# Fitting a minibinder to the loops of a bacterial macro domain

The starting design is a 69-residue helical minibinder that sits against the surface loops of a bacterial macro domain-containing protein.

Target sequence: MIRVVEGDITRLAVDAIVNAANSSLLGGGGVDGAIHRAAGIELKAYCQSLGGCKAGDARITPGFGLKARWVIHTVGPVWRGGDQGEPALLESCYRRCFQLAQENRIRGIAFPAISTGVYGYPKEAAARIALRVMTRHADSFEITACCFAAEDAALYRQMLRAGEFLQH

Starting binder: SFDEALVVIKENFGNKEILGEKVREMLRSGQVTKEVLVRALERAIKIAESAGESKEDIEELKELLREIQ

This is the structural model for those sequences.
């Protein structure tokens, strides 16, 4: 099952939320900053021990002060025009998040948009990759696509209504 | 190069302390000129504005731009 919500991912009562992190894992802007603020300082201290994370990969941590039990931190690609492997890296972010969720017996997982802020990934292309991978896992997970902006939520809803991903 | 400076700025967006350290290191090392770094910051600001990033995080880029000019 995939549901689309517009809102603050840090307030969701799900098993895990995904953080659109940078490679240091030590905080940044947007959703990353909001997650660190809501989780409290223990999250940053824990992330220091992880030694970073490469683009296309993910790491799992406790949620600390968050309602979610877990945070899955993933590092999306910086957009460089689309011919530097960015689509495969973005797909890998989602795939790694589901692998970690499975390994930790997570059923409910919420995703923000990944790489579509200052990283510059085109929003429609990124949404298509996200929804393709989410649809592959929709029978195994309760998936929330948590969009900060109403325009992004509308894009996700339209793509799901169009039936682009129903072939399972 | 301009492209590499832009990537570093994007990767550290929203972390004022780390971003400042990276920008000052790029200048100190001589890997980019001040002119190239100014252009990279200006480009990052435009991209962040178009993407709807928070005004607070964008202002951090603008403050850093003023500092190095």
């Amino acid at each position: 099952m995939i549901r689309v919500v517009e809102g603050d991912i840090t307030r969701l009562a799900v098993d895990a939320i995904v953080n659109a992190a940078n490679s240091s894992l030590l905080g940044g802007g947007g959703v990353d900053g909001a997650i660190h603020r809501a989780a409290g300082i223990e999250l940053k201290a824990y992330c220091q021990s992880l030694g970073g994370c490469k683009a296309g990969d993910a790491r799992i941590t406790p949620g600390f002060g968050l309602k979610a039990r877990w945070v899955i931190h993933t590092v999306g690609p910086v957009w460089r025009g689309g011919d530097q492997g960015e689509p495969a890296l973005l797909e890998s972010c989602y795939r790694r998040c589901f692998q970690l969720a499975q390994e930790n017996r997570i059923r409910g997982i919420a995703f923000p948009a990944i790489s579509t802020g200052v990283y510059g990934y085109p929003k429609e292309a990124a949404a298509r990759i996200a929804l393709r991978v989410m649809t592959r896992h929709a029978d195994s997970f309760e998936i929330t696509a948590c969009c900060f902006a109403a325009e992004d939520a509308a894009l996700y809803r339209q793509m799901l209504r169009a039936g682009e991903f129903l072939q399972h | 190069s301009f492209d590499e400076a832009l990537v570093v700025i994007k990767e550290n967006f929203g972390n004022k302390e780390i971003l400042g350290e990276k920008v000052r290191e790029m200048l100190r090392s001589g890997q980019v000129t001040k002119e190239v770094l100014v252009r990279a910051l200006e480009r990052a600001i435009k991209i962040a504005e178009s993407a709807g990033e928070s005004k607070e995080d964008i202002e951090e880029l603008k403050e850093l731009l003023r500092e190095i000019q």

All structures and outcomes here come from computational predictions of the interface, not from measurements.

The binder gathers K10, F13, I47, A48 and E53 around target V118, with A51 against target G117 and V7 against target R80. Along the target's glycine-rich loop, binder N15, F13 and D57 hydrogen-bond to the backbone of G27, G29 and G30, respectively.

Each round makes substitutions in the template, the best design so far. Residues belong to the binder unless marked as the target's.

## Around the target's V118 loop

Round 1. G14 grazes target G28 and G29, while E53 rests on target G117 and V118 and hydrogen-bonds to the latter's backbone. Suppose G14I+E53K is introduced: what happens to binding?

Result: It probably weakens sharply. The variant has no reliable placement on the target. Either lost glycine flexibility or the charge reversal could disturb the binder's loops.

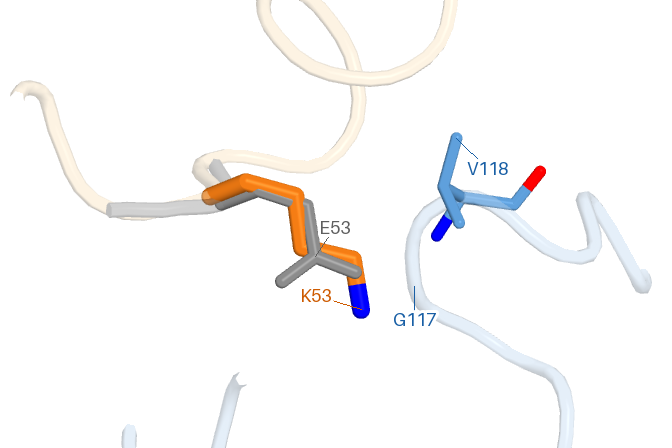
E53K, overlaid on the template's pose near target G117 and V118, with the old side chain gray, the new one orange and target residues blue. These views use one predicted model apiece and draw its polar contacts as dashes; the text follows the consensus of the predictions, so the two can differ.

Round 2. E11 lightly contacts target N22, V78 and Y119, and A44 just reaches target V118. Does E11N+A44F make the binder bind better?

Result: No, predicted binding is far worse. N11 keeps the faint contacts, F44 presses on target V118, and E53 gains a hydrogen bond to target G30's backbone. However, K10 leaves target V118 and Y119, and N15 loses its bond to target G27. The bulky ring may shift its neighbours.

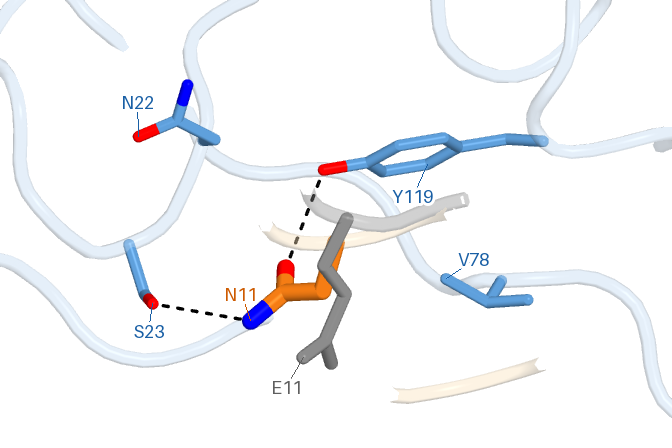
E11N beside target N22, S23, V78 and Y119.

Round 3. F13, I47 and E53 all lean on target V118, with F13 and E53 also bonding to the target's backbone. Does F13L+I47Y+E53L impair binding?

Result: Yes, severely in the prediction. No trustworthy complex emerges, perhaps because so much of the surface holding target V118 changes at once.

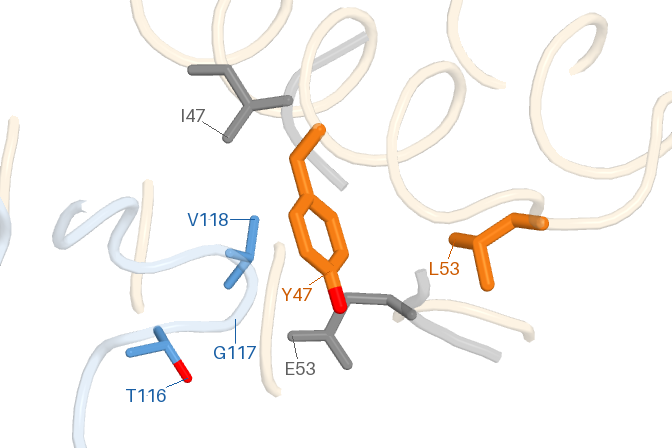
I47Y+E53L with target T116, G117 and V118.

Round 4. E11 skims target N22, V78 and Y119, and A48 lies against target V118. Would E11Q+A48F strengthen the grip?

Result: No, the modelled grip is much weaker, and the binder's position is uncertain. Phenylalanine may not fit where alanine already meets the target.

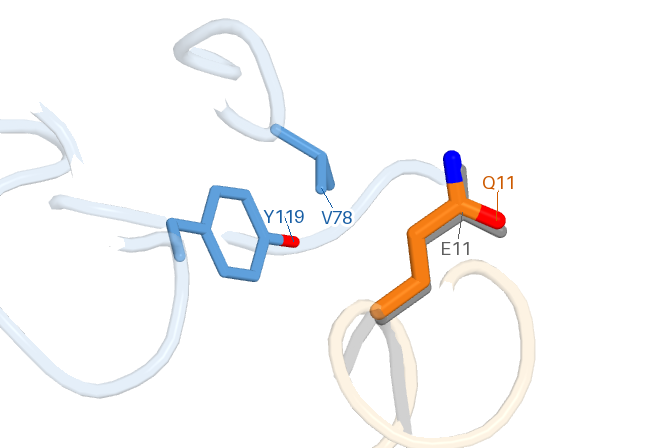
E11Q on the template's pose, near target V78 and Y119.

## The first helix and the binder's loops

Round 5. V7 touches target R80, N15 bonds to target G27's backbone, and S54 has no lasting contact. Where does V7Y+N15S+S54E stand relative to the template?

Result: Ahead in predicted binding, so it becomes the template. Y7 covers target V78 and R80, and E11 gains a hydrogen bond to target S23 and a backbone hydrogen bond with target Y119. S15 only brushes target N22, G27 and G28, as E54 does target G30 and R37. Closer engagement of the first helix plausibly outweighs the bond lost at position 15, though no substitution is tested alone.

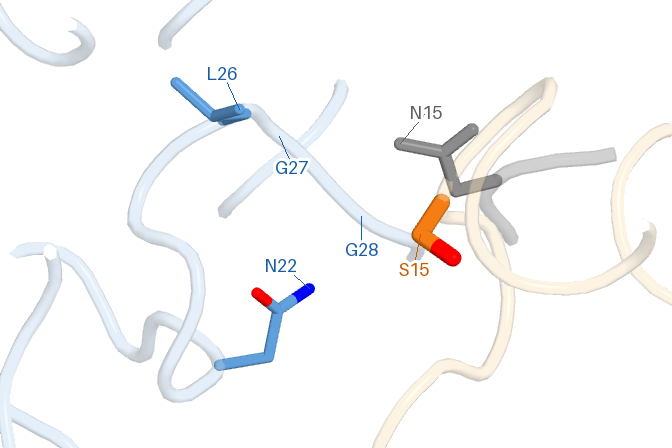
N15S among target N22, L26, G27 and G28.

Round 6. F13 and E53 flank target V118 and bond to the target's backbone, while D57 now only grazes target G29 and G30. Does F13L+E53S+D57P make the binder less effective?

Result: Yes, it is predicted to be far less effective. With no dependable pose, the cause is unclear, although proline could distort the fourth helix.

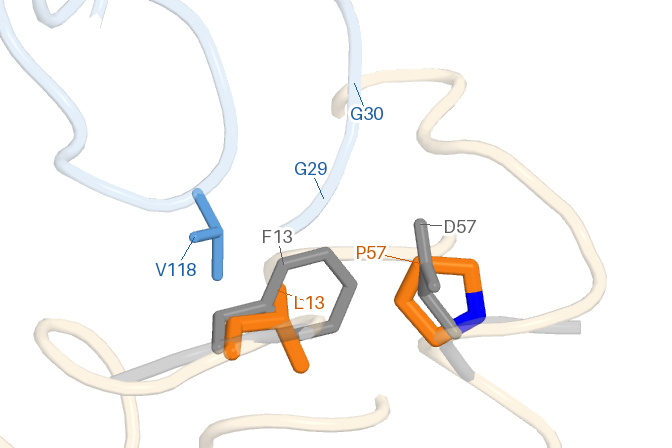
F13L+D57P on the template's pose, with target G29, G30 and V118.

Round 7. E11 bonds to target S23 and Y119, and F13 meets target G29 and V118. Suppose the binder carries E11I+F13H: how does it fare?

Result: Binding is expected to fall steeply, and no convincing pose is found. Isoleucine cannot make side-chain hydrogen bonds, and histidine may be too polar a partner for target V118.

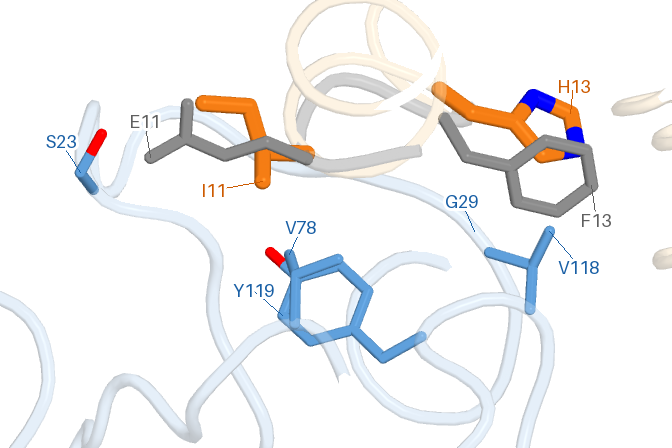
E11I+F13H on the template's pose, with target S23, G29, V78, V118 and Y119.

Round 8. E11 hydrogen-bonds to target S23 and Y119, and E53 to target V118's backbone. Does E11A+E53K improve binding?

Result: No, computed binding is much worse. The binder cannot be placed reliably. Removing both acidic side chains and adding a positive charge may upset its polar match to these loops.

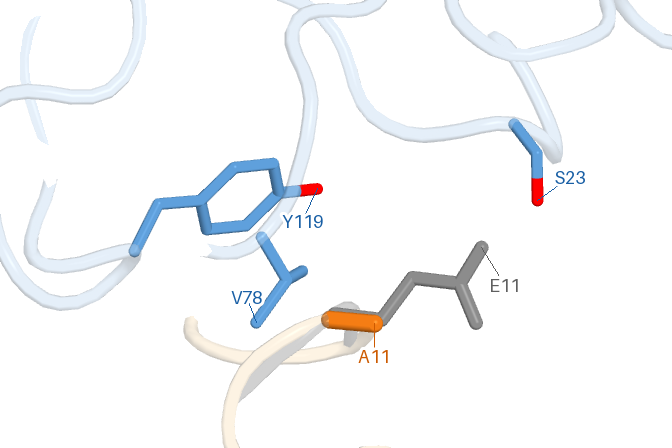
E11A on the template's pose, near target S23, V78 and Y119.

## The patch around target V78

Round 9. K10 stretches across target V78, V118 and Y119, and I47 touches target V118. Does K10S+I47V impair binding?

Result: Yes, predicted binding declines. V47 still meets target V118, but S10 reaches only target V78. E11's backbone bond with target Y119 disappears, as does I18's packing against target L26. Serine is probably too short to replace lysine, whose long hydrocarbon stem is a useful packing surface.

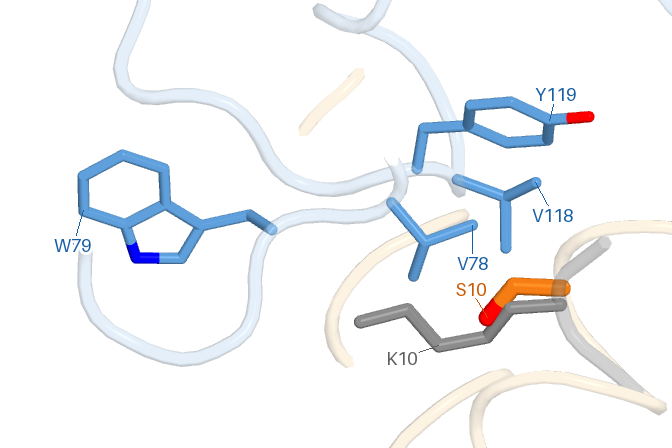
K10S beside target V78, W79, V118 and Y119.

Round 10. Y7 lies on target V78 and R80, K55 has no steady partner on the target, and D57 skims target G29 and G30. Would Y7I+K55E+D57L tighten the grip?

Result: No, the predicted grip weakens greatly. There is no credible pose to explain why. One possibility is that the altered charges unsettle the fourth helix.

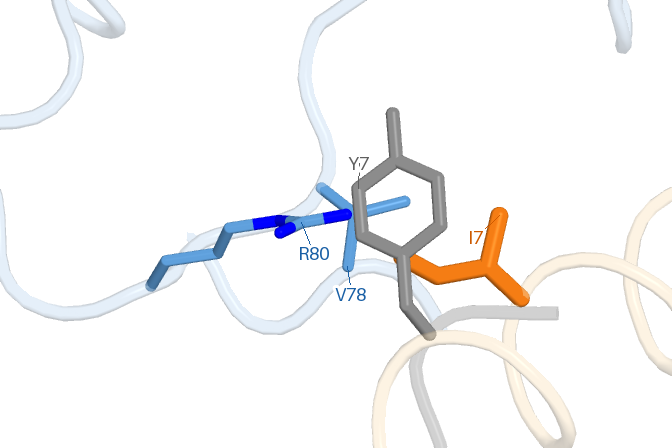
Y7I with target V78 and R80.

## Along the target's glycine-rich loop

Round 11. F13 meets target G29 and V118, I18 rests on target L26, and A51 on target G117. Where does F13L+I18L+A51S stand against the template?

Result: Far behind in modelled binding. L13 keeps both the backbone-to-backbone bond with target G29 and the packing on target V118. L18, however, only grazes target S24, and S51 scarcely reaches target G117 and V118. Looser packing at these flanking positions may explain the drop, though the smaller L13 could contribute.

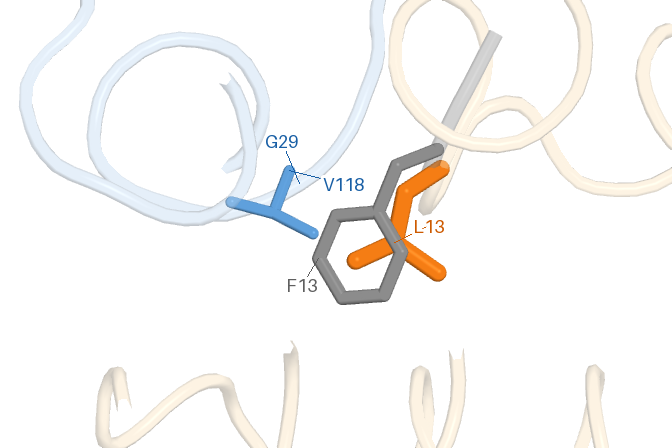
F13L beside target G29 and V118.

Round 12. F13 and E53 hold target V118, and D57 sits at the edge of target G29 and G30. Does F13D+E53R+D57A leave the binder less effective?

Result: Yes, far less by prediction, with no well-defined binding position. Aspartate would put a charge where a ring covers the target's hydrophobic valine, and arginine may suit the glutamate's place poorly.

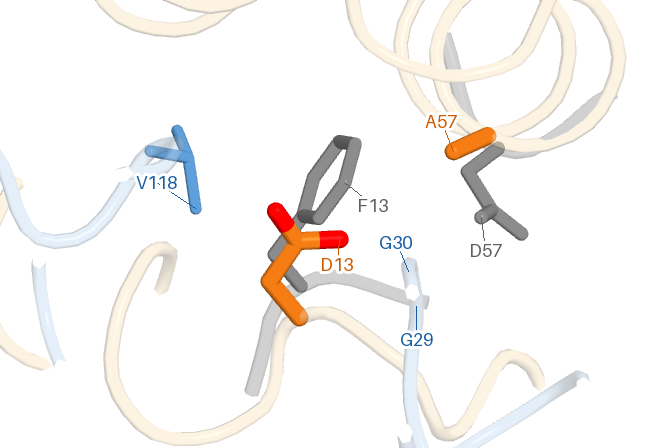
F13D+D57A on the template's pose, with target G29, G30 and V118.

Round 13. E11 bonds to target S23 and Y119, G14 brushes target G28 and G29, and A48 touches target V118. Suppose E11L+G14Q+A48W is introduced: what follows?

Result: Predicted binding drops heavily, and the pose is unresolved. As in rounds 1 and 4, positions 14 and 48 may lack room for larger residues, but each of these variants also replaces an interface glutamate.

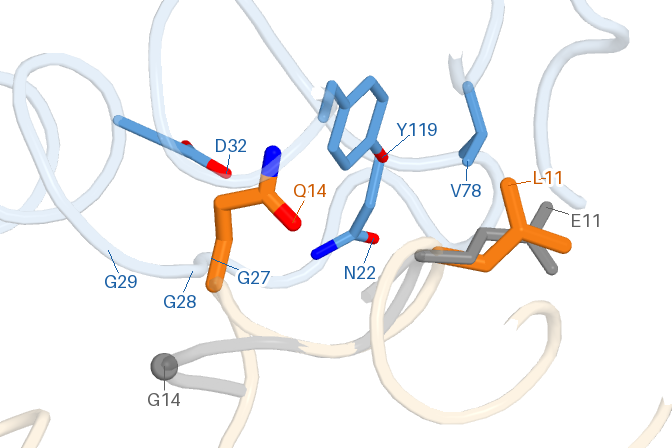
E11L+G14Q on the template's pose, with target N22, G27, G28, G29, D32, V78 and Y119.

## The third helix and its neighbours

Round 14. Y7 covers target V78 and R80, while A44 hardly reaches target V118. Does Y7I+A44L make the binder bind better?

Result: Yes, predicted binding rises, and both substitutions enter the template. I7 keeps tyrosine's partners, L44 settles against target V118, and E11 gains packing on target V78. The gain comes despite losing E11's bond to target S23, E53's bond to target V118 and A51's contact with target G117. Leucine plausibly fills a hydrophobic gap without the rigid bulk of round 2's phenylalanine. I7's presence here also suggests that round 10's trouble lies in its other substitutions.

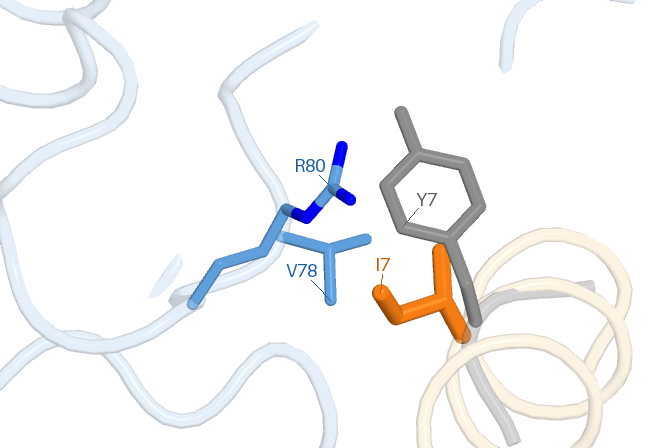
Y7I against target V78 and R80.

Round 15. S15 lightly touches target N22, G27 and G28, and A51 now lacks a steady contact. Does S15N+A51K impair binding?

Result: No, computed binding improves, and this becomes the template. N15 hydrogen-bonds to the backbone of target L26 and G27. K51 bonds to target T116's backbone and lies along target G117. Both longer side chains appear to reach backbone groups that the shorter ones miss, so either or both may account for the gain.

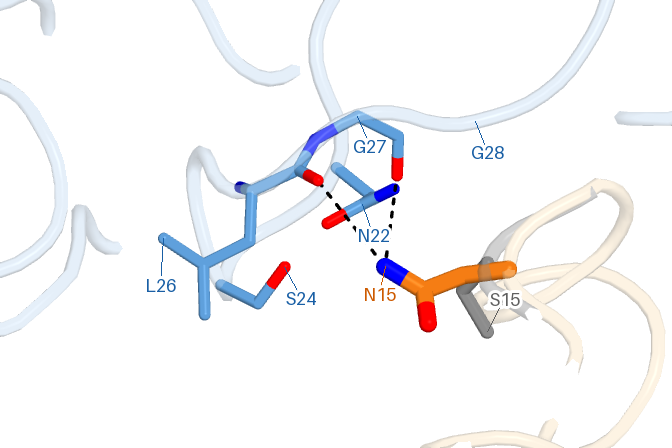
S15N among target N22, S24, L26, G27 and G28.

Round 16. L44 presses on target V118, and K51 engages target T116 and G117. Would L44A+K51V strengthen the grip?

Result: No, it is expected to weaken greatly. A44 makes only glancing contact with target V118, and V51 keeps target G117 but loses the bond to target T116. E53 regains its bond to target V118's backbone, apparently too little to offset the shortened side chains.

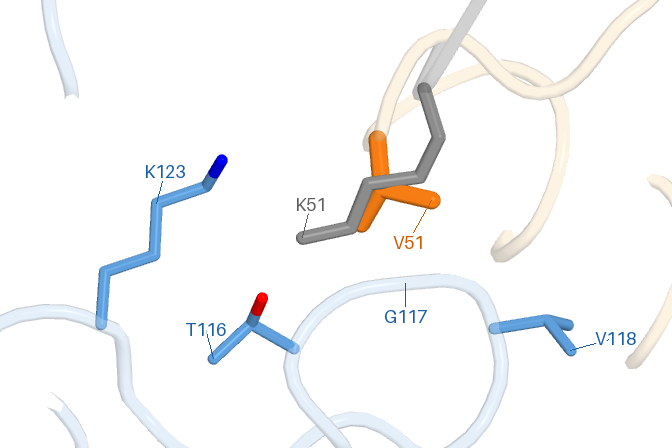
K51V with target T116, G117, V118 and K123.

Round 17. E11 rests on target V78 and has a backbone bond with target Y119, while L44 meets target V118. Does E11F+L44S make the binder less effective?

Result: Yes, predicted binding is far poorer, and no reliable arrangement emerges. Serine probably gives up leucine's hydrophobic packing, while phenylalanine may crowd position 11.

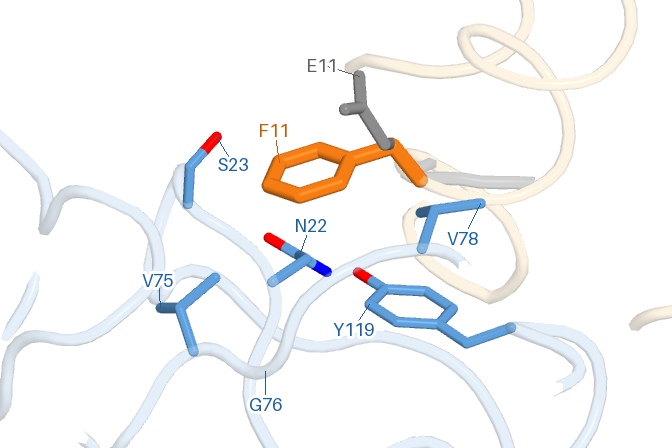
E11F on the template's pose, with target N22, S23, V75, G76, V78 and Y119.

## What this target wants from a binder

The best design is the round 15 template, predicted to bind far better than the start. It carries V7I+A44L+A51K+S54E, with position 15 back to its original asparagine.

Final binder: SFDEALIVIKENFGNKEILGEKVREMLRSGQVTKEVLVRALERLIKIAESKGEEKEDIEELKELLREIQ

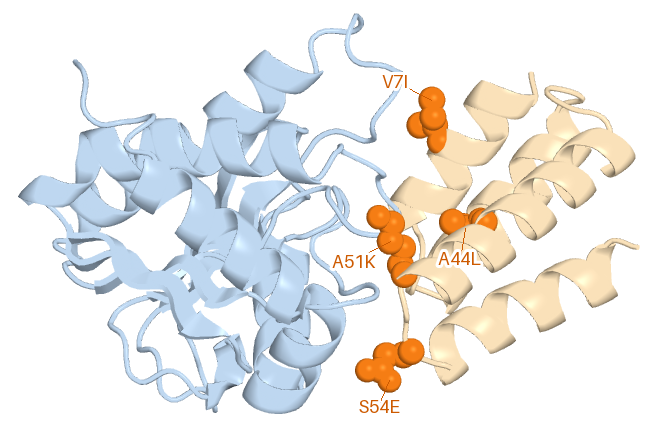
The final complex, with the target pale blue, the binder pale orange and side chains that differ from the start as orange spheres.

The predictions favor a snug, mostly hydrophobic collar around target V118, built from F13, L44 and I47 together with the long side chains of K10 and E53. Beside it, they favor a sizeable hydrophobic residue at position 7 against target V78 and R80, and glutamate at position 11 by target V78 and Y119.

The target's loops also offer exposed backbone, which suits polar groups with enough reach: N15 for target L26 and G27, and K51 for target T116. F13's own backbone pairs with target G29.

The predictions disfavor variants that shorten K10, shrink L44 or K51, enlarge G14 or A48, or replace E11, F13, E53 or D57. Because every round combines substitutions, these cautions apply most firmly to the combinations tried. Overall, they favor enclosing the target's valine without crowding it, while reaching the surrounding backbone with hydrogen bonds.